Client: The target is a bacterial protein with a polymerase nucleotidyl transferase domain. What is its binding site like?

Target sequence: MLGPILHGSYPHMSKIAPDLSVAHWLNVMINRIVERFQPLKIILFGSYARGEATADSDIDLLVVMPTVTSKRRKAVEIGQVLADLPVSKDIVVTTPEDIEVYGQLVGTILRPALRDGKILYERTAS

Starting minibinder: SEDEEDFRLLQELLRKEFETALRVLIEDIEYLEAALREVPPGSEEGREIIREIIRLTIRFIRKEIERTIKMLIMYFFYDILR

This is the structural model for those sequences.
């Protein structure tokens, strides 16, 4: 397993293919989250969505769940499924109700995530 | 209790993430130590490799502290999304 530091930390020693990059690990994360938790949507936000990420940056994911008893507990549960992956990540859980109530509120994570984020997965209506 | 179970789940997550990050650091250091053996003793290239080992170690420590603090704040404070 290669660490995220090696993939971008050594420009003069960087012989490692870019496909061991953030995009690879992001696809792994999305597939695991979708399979195990069946979210409505997964949105990439923060520095990676804005094209401003560095080697120290976290991958920020907003996971939209249909309903949850505790957003905090669900975020921990999702994190546990991803904990073996060699990337820095932050998982934030929300719901359609929270988006409706707080999605326009200045000072929340939701507003910039919804405005500037990139939808990486969206469940189709069945 | 629910609170005790939630805290145990958080502790397990922190432990697993630390173990993953530590394994990655060790692999990176082993790679750099192998590279160091391929250069002349005392060379500038060798000194740069040593500096990189130090940088990686400091970055690891900083990231682990940040991650732990962030998760504890998230666990003990209100959901900031509201």
């Amino acid at each position: 397993m290669l660490g995220p530091i090696l993939h971008g930390s050594y420009p003069h020693m960087s012989k490692i293919a870019p496909d061991l990059s953030v995009a690879h690990w992001l696809n792994v994360m999305i597939n695991r989250i979708v399979e195990r938790f069946q979210p409505l949507k997964i949105i990439l936000f923060g520095s990676y969505a804005r094209g401003e990420a560095t080697a120290d940056s976290d991958i920020d994911l907003l996971v939209v769940m249909p309903t949850v008893t505790s957003k905090r507990r669900k975020a921990v549960e999702i994190g546990q499924v991803l904990a073996d992956l060699p990337v820095s990540k932050d998982i934030v859980v929300t719901t359609p109700e929270d988006i409706e109530v707080y999605g326009q509120l200045v000072g929340t994570i939701l507003r910039p995530a919804l405005r500037d984020g990139k939808i990486l997965y969206e469940r189709t209506a069945s | 209790s629910e609170d005790e179970e939630d805290f145990r789940l958080l502790q397990e997550l922190l432990r697993k993430e630390f173990e993953t990050a530590l394994r990655v650091l060790i692999e990176d250091i082993e790679y750099l130590e192998a590279a160091l053996r391929e250069v002349p003793p005392g060379s500038e290239e060798g000194r740069e490799i040593i500096r990189e080992i130090i940088r990686l170690t400091i970055r690891f420590i900083r990231k682990e502290i940040e991650r732990t603090i962030k998760m504890l704040i998230m666990y003990f404070f209100y959901d900031i999304l509201r």

Consultant: The binder's two helices lie against a helical stretch of the target, from Lys71 to Ala83, and an acidic patch formed by target Asp56, Asp58 and Asp90. All structures and outcomes here are computed predictions, not measurements.

Client: In helix 1, binder Thr20 hydrogen-bonds to the backbone of target Ala83 and rests against target Asp84. What does Thr20Arg do?

Consultant: The mutant is inferior by the score. Arginine adds a bond to the target's Asp84 backbone, but the binder shifts, perhaps to accommodate the longer side chain.

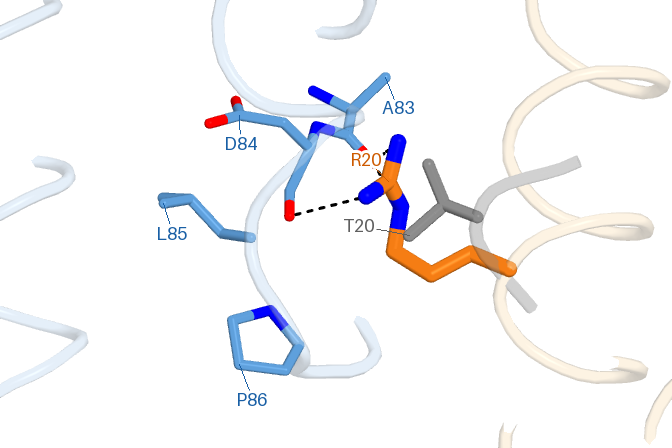
Thr20Arg near target Ala83 and Asp84, with the old side chain gray, the new one orange and target residues blue. These views use one predicted model apiece and draw its polar contacts as dashes; a bond that most other predictions lack is treated as absent in the text.

Client: Binder Leu32, in helix 1, has no stable target contact. How about Leu32Ile?

Consultant: By the score, it is inferior. Isoleucine reaches target Tyr10, but the binder moves and its Arg82 loses a salt bridge to target Asp98, which may outweigh the gain.

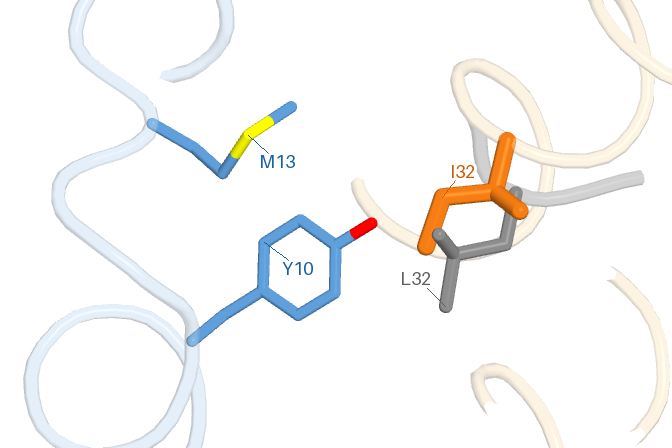
Leu32Ile beside target Tyr10 and Met13.

Client: Binder Leu9, in helix 1, lies against target Arg73 and has a backbone hydrogen bond to target Gln80. And Leu9Tyr?

Consultant: That mutant is far inferior. It has no reliably predicted placement, so crowding by the ring is only a guess.

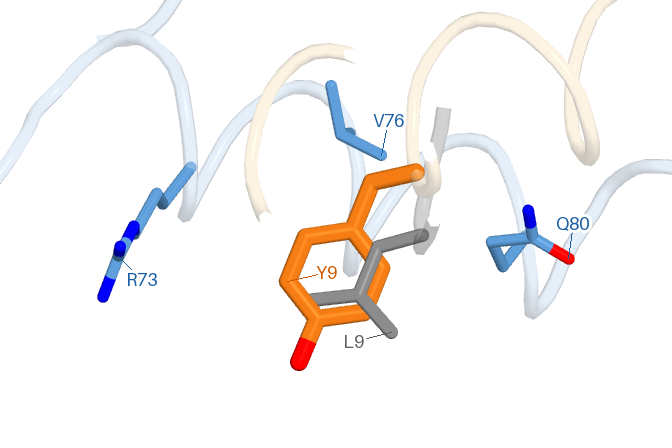
Leu9Tyr with target Arg73, Val76 and Gln80.

Client: What about Leu9Ile at the same spot?

Consultant: It is inferior by the score. The bond to target Gln80 survives, but packing moves from target Arg73 to Val76 as the binder shifts. Both substitutions suggest that leucine's particular shape matters.

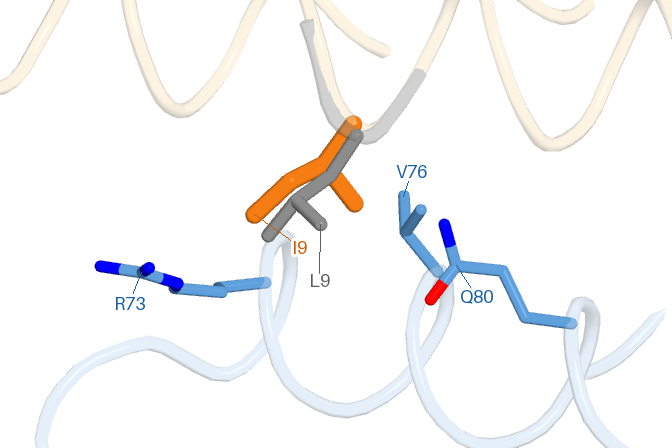
Leu9Ile with target Arg73, Val76 and Gln80.

Client: Binder Leu81, ending helix 2, grazes target Thr108. How does Leu81Trp fare?

Consultant: It scores about level. The binder shifts, and tryptophan only brushes target Ile109. Binder Arg82 leaves both target Lys71 and Asp98, so a lost repulsion may offset a lost attraction.

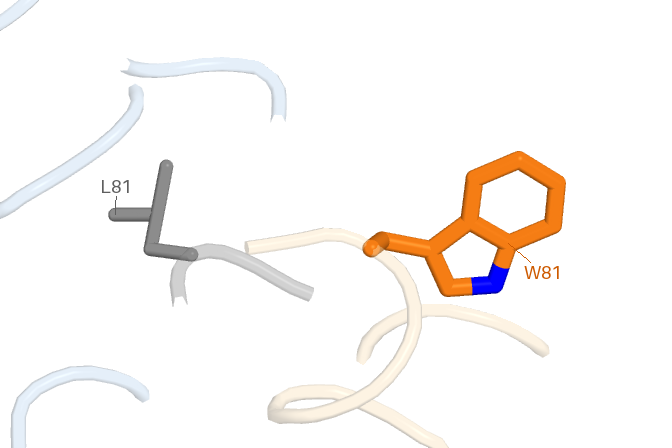
Leu81Trp, with the old binder overlaid on the new pose and no target residue close enough to draw.

Client: Binder Glu64, in helix 2, has no lasting partner on the target. What comes of Glu64Gln?

Consultant: It is far superior by the score and becomes the parent sequence. Glutamine has no partner either, but the binder repositions, and its Arg67 gains salt bridges to target Asp58 and Asp90 and a hydrogen bond to the target's Lys89 backbone. Removing a negative charge plausibly frees Arg67 or eases the approach to the acidic patch.

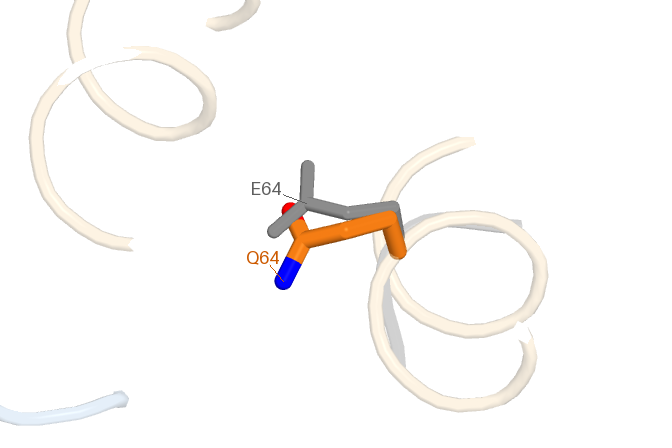
Glu64Gln, with no target residue within drawing range.

Client: On that parent sequence, Glu27 in helix 1 skims target Lys15 and Ile16. What about Glu27Asp?

Consultant: The score is essentially unchanged. The shorter aspartate loses those light contacts, and binder Arg82 loses a backbone bond to target Ile109, apparently at little cost.

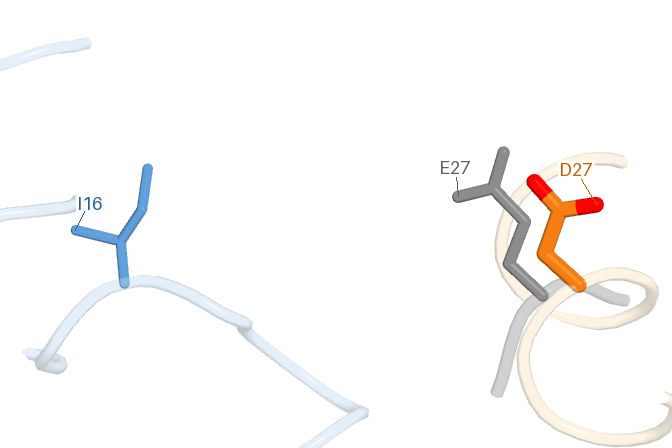
Glu27Asp near target Ile16.

Client: Binder Tyr75, in helix 2, leans on target Arg72 and makes a backbone hydrogen bond with it. And Tyr75Val?

Consultant: This one is far inferior by the score. Valine hardly reaches target Arg72, the binder shifts, and its Arg67 lets go of target Asp58 and Lys89. A broad ring against the arginine probably helps position the whole helix.

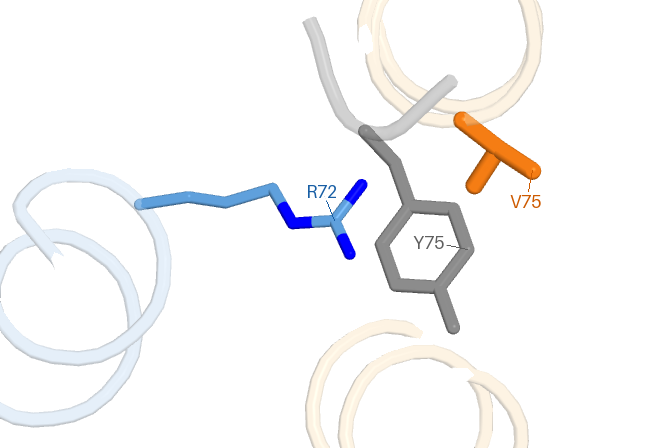
Tyr75Val near target Arg72, with the old binder overlaid on the new pose.

Client: Binder Asp6, in helix 1, sits against target Arg73 in a salt bridge. What does Asp6Pro do?

Consultant: The result is far inferior. Proline holds no target contact, and the displaced binder loses its Arg67 bridge to target Asp58. Besides removing the charge, proline probably distorts the helix, since it lacks a backbone amide hydrogen.

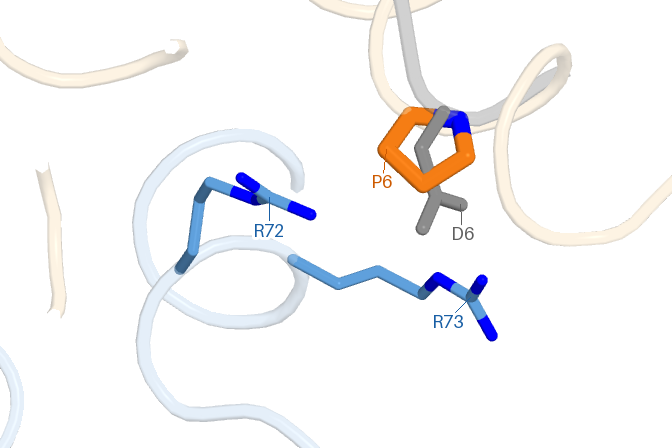
Asp6Pro beside target Arg72 and Arg73.

Client: Binder Leu13, in helix 1, nestles against target Val76, Gly79 and Gln80. How is Leu13Met?

Consultant: Inferior by the score. Methionine meets the same residues, so local contacts do not explain it. Its flexibility may carry a cost, as may binder Arg82 losing hold of target Tyr102 and Ile109.

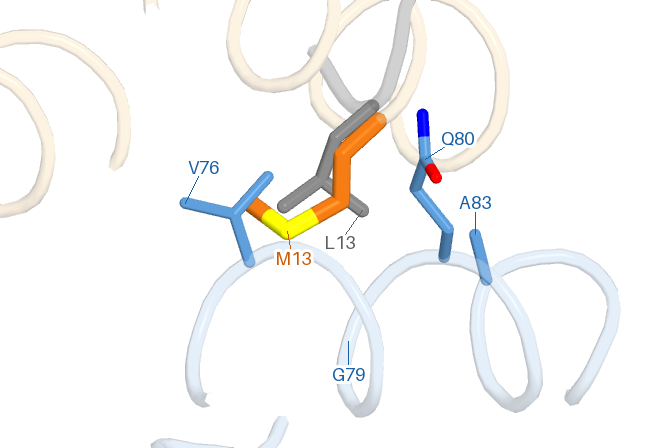
Leu13Met against target Val76, Gly79, Gln80 and Ala83.

Client: Returning to binder Tyr75 and its contact with target Arg72, what of Tyr75Gln?

Consultant: By the score, it is far inferior. Glutamine makes no stable contact. The binder moves and picks up packing along helix 1, but its Lys63 and Arg67 lose bonds around the acidic patch. Neither a small hydrophobic nor a polar side chain seems to replace the ring.

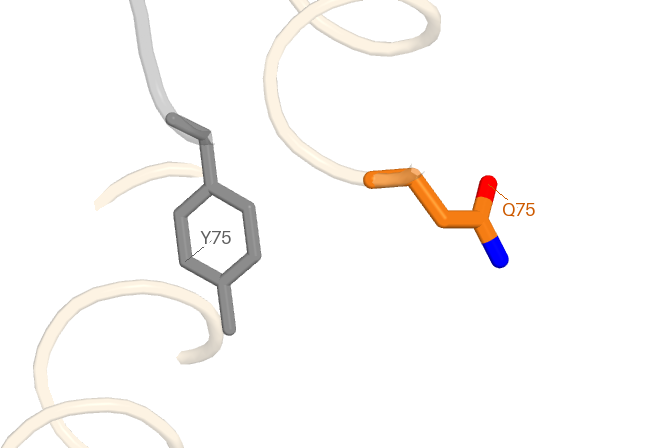
Tyr75Gln, with the old binder overlaid on the new pose and no target residue near enough to show.

Client: Binder Asp28, in helix 1, lightly touches target Ser14 and Lys15. What happens with Asp28Trp?

Consultant: It roughly ties with the parent sequence. Tryptophan settles against target Leu6 and Met13, and binder Tyr31 meets target His12, so extra packing here seems to add little.

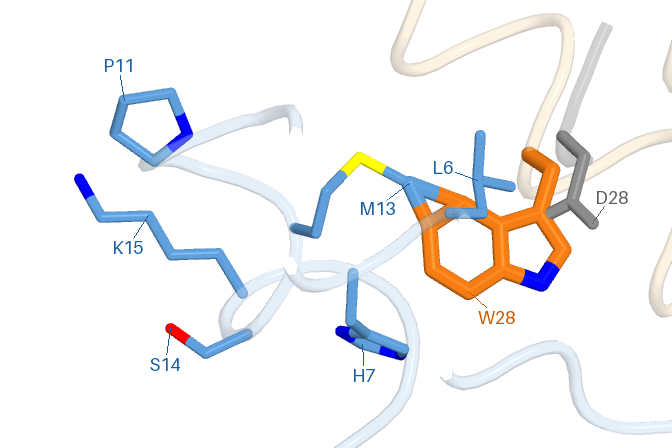
Asp28Trp among target Leu6, Met13, Ser14 and Lys15.

Client: Binder Glu52, in helix 2, lacks a persistent target contact. And Glu52Asp?

Consultant: The score hardly moves. Aspartate keeps the charge and only grazes target Leu6, consistent with a peripheral position.

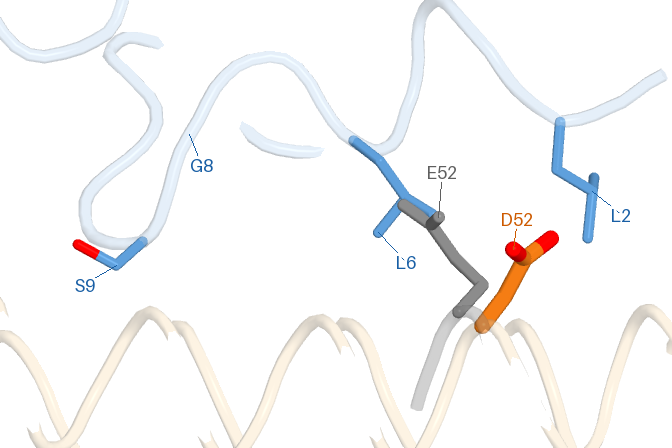
Glu52Asp near target Leu2, Leu6, Gly8 and Ser9.

Client: How does Asp6Trp do, given binder Asp6's salt bridge to target Arg73?

Consultant: The mutant is inferior by the score. Tryptophan lies against target Arg72 and Arg73 but cannot form a salt bridge, and binder Arg67 loses its own to target Asp58. Packing seems only a partial substitute for charge.

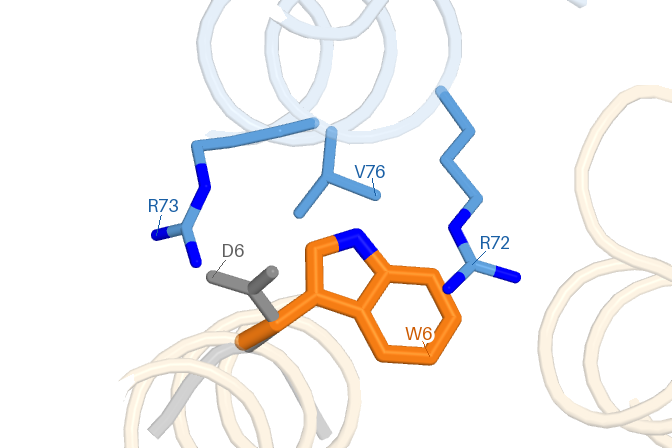
Asp6Trp with target Arg72, Arg73 and Val76.

Client: Arg82, at the binder's tail, sits near target Lys71, touches target Tyr102 and makes backbone hydrogen bonds with target Ile109 and Leu110. What about Arg82Val?

Consultant: It is superior by the score and joins the parent sequence. Valine tucks against target Val92 and Leu110. Hydrophobic packing and relief from the like charge of target Lys71 probably outweigh the lost bonds.

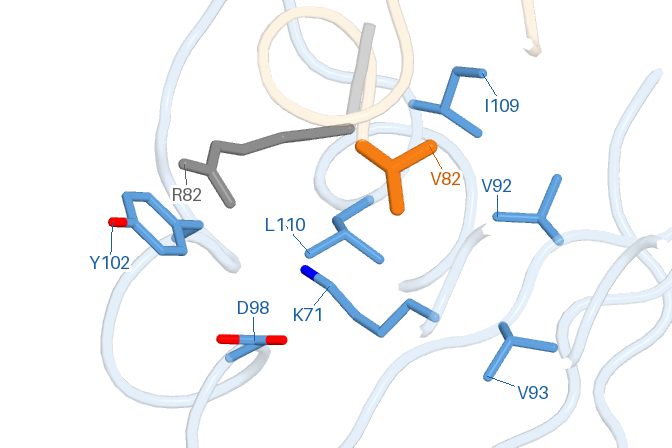
Arg82Val among target Lys71, Val92, Tyr102, Ile109 and Leu110.

Client: Binder Arg59, in helix 2, forms a salt bridge with target Asp56. What does Arg59Thr do?

Consultant: It is about even with the parent sequence. Threonine has no stable contact, so that bridge appears dispensable, perhaps because water competes for the charges.

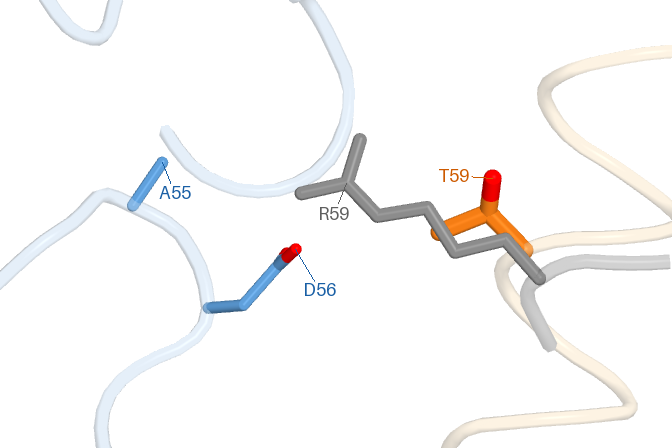
Arg59Thr near target Ala55 and Asp56.

Client: Binder Met74, in helix 2, rests on target Ile109. And Met74Leu?

Consultant: The two are comparable by the score. Leucine just brushes target Ile91 and Ile109, suggesting that looser hydrophobic contact is tolerated here.

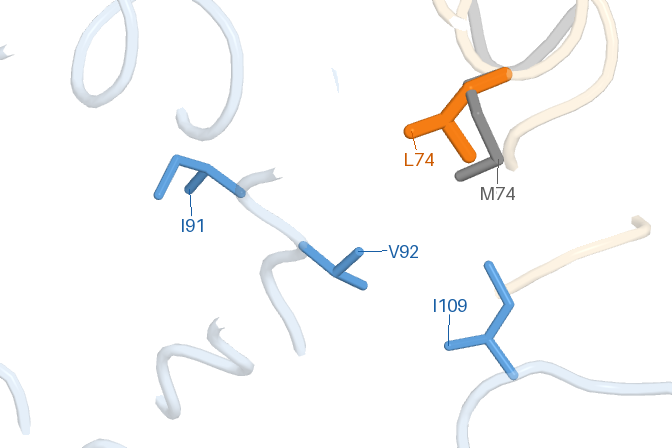
Met74Leu beside target Ile91, Val92 and Ile109.

Client: Which design is best overall?

Consultant: Glu64Gln/Arg82Val, which is far superior to the start by the score and has a confidently predicted interface.

Its sequence: SEDEEDFRLLQELLRKEFETALRVLIEDIEYLEAALREVPPGSEEGREIIREIIRLTIRFIRKQIERTIKMLIMYFFYDILV

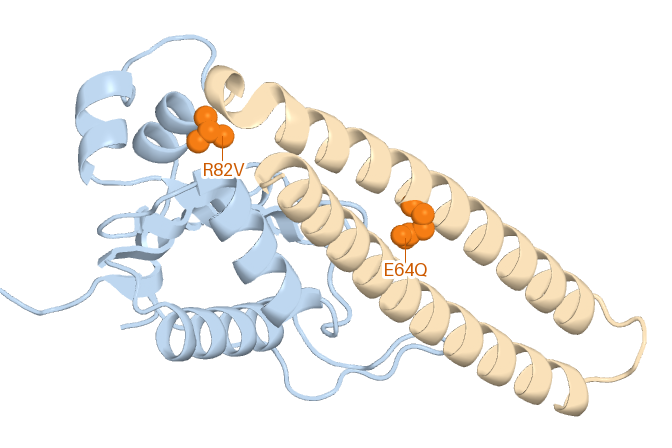
The whole complex, with the target pale blue, the binder pale orange and the Glu64Gln/Arg82Val side chains as orange spheres.

Client: What does this target want from a binder?

Consultant: The predictions favor matching its charges region by region. Binder Lys63, Arg67 and Lys70 engage the acidic patch, with neutral glutamine preferred over glutamate at neighboring position 64. Binder Asp3 and Asp6 meet the positive charges around target Arg72 and Arg73. Of these charged residues, only Asp6 is tested by substitution; the rest are inferred from contacts.

For packing, they favor leucines at binder positions 9 and 13 along the target helix, tyrosine at 75 against target Arg72, compact threonine at 20, and a small hydrophobic residue at 82. Binder positions 27, 28, 52, 59, 74 and 81 tolerate the substitutions tried, without gain.

They disfavor proline or loss of the acid at binder position 6, removing the ring at 75, reshaping the leucines at 9, 13 or 32, and probably a positive charge beside target Lys71. An added contact seems worth little if it pulls helix 2 off the acidic patch.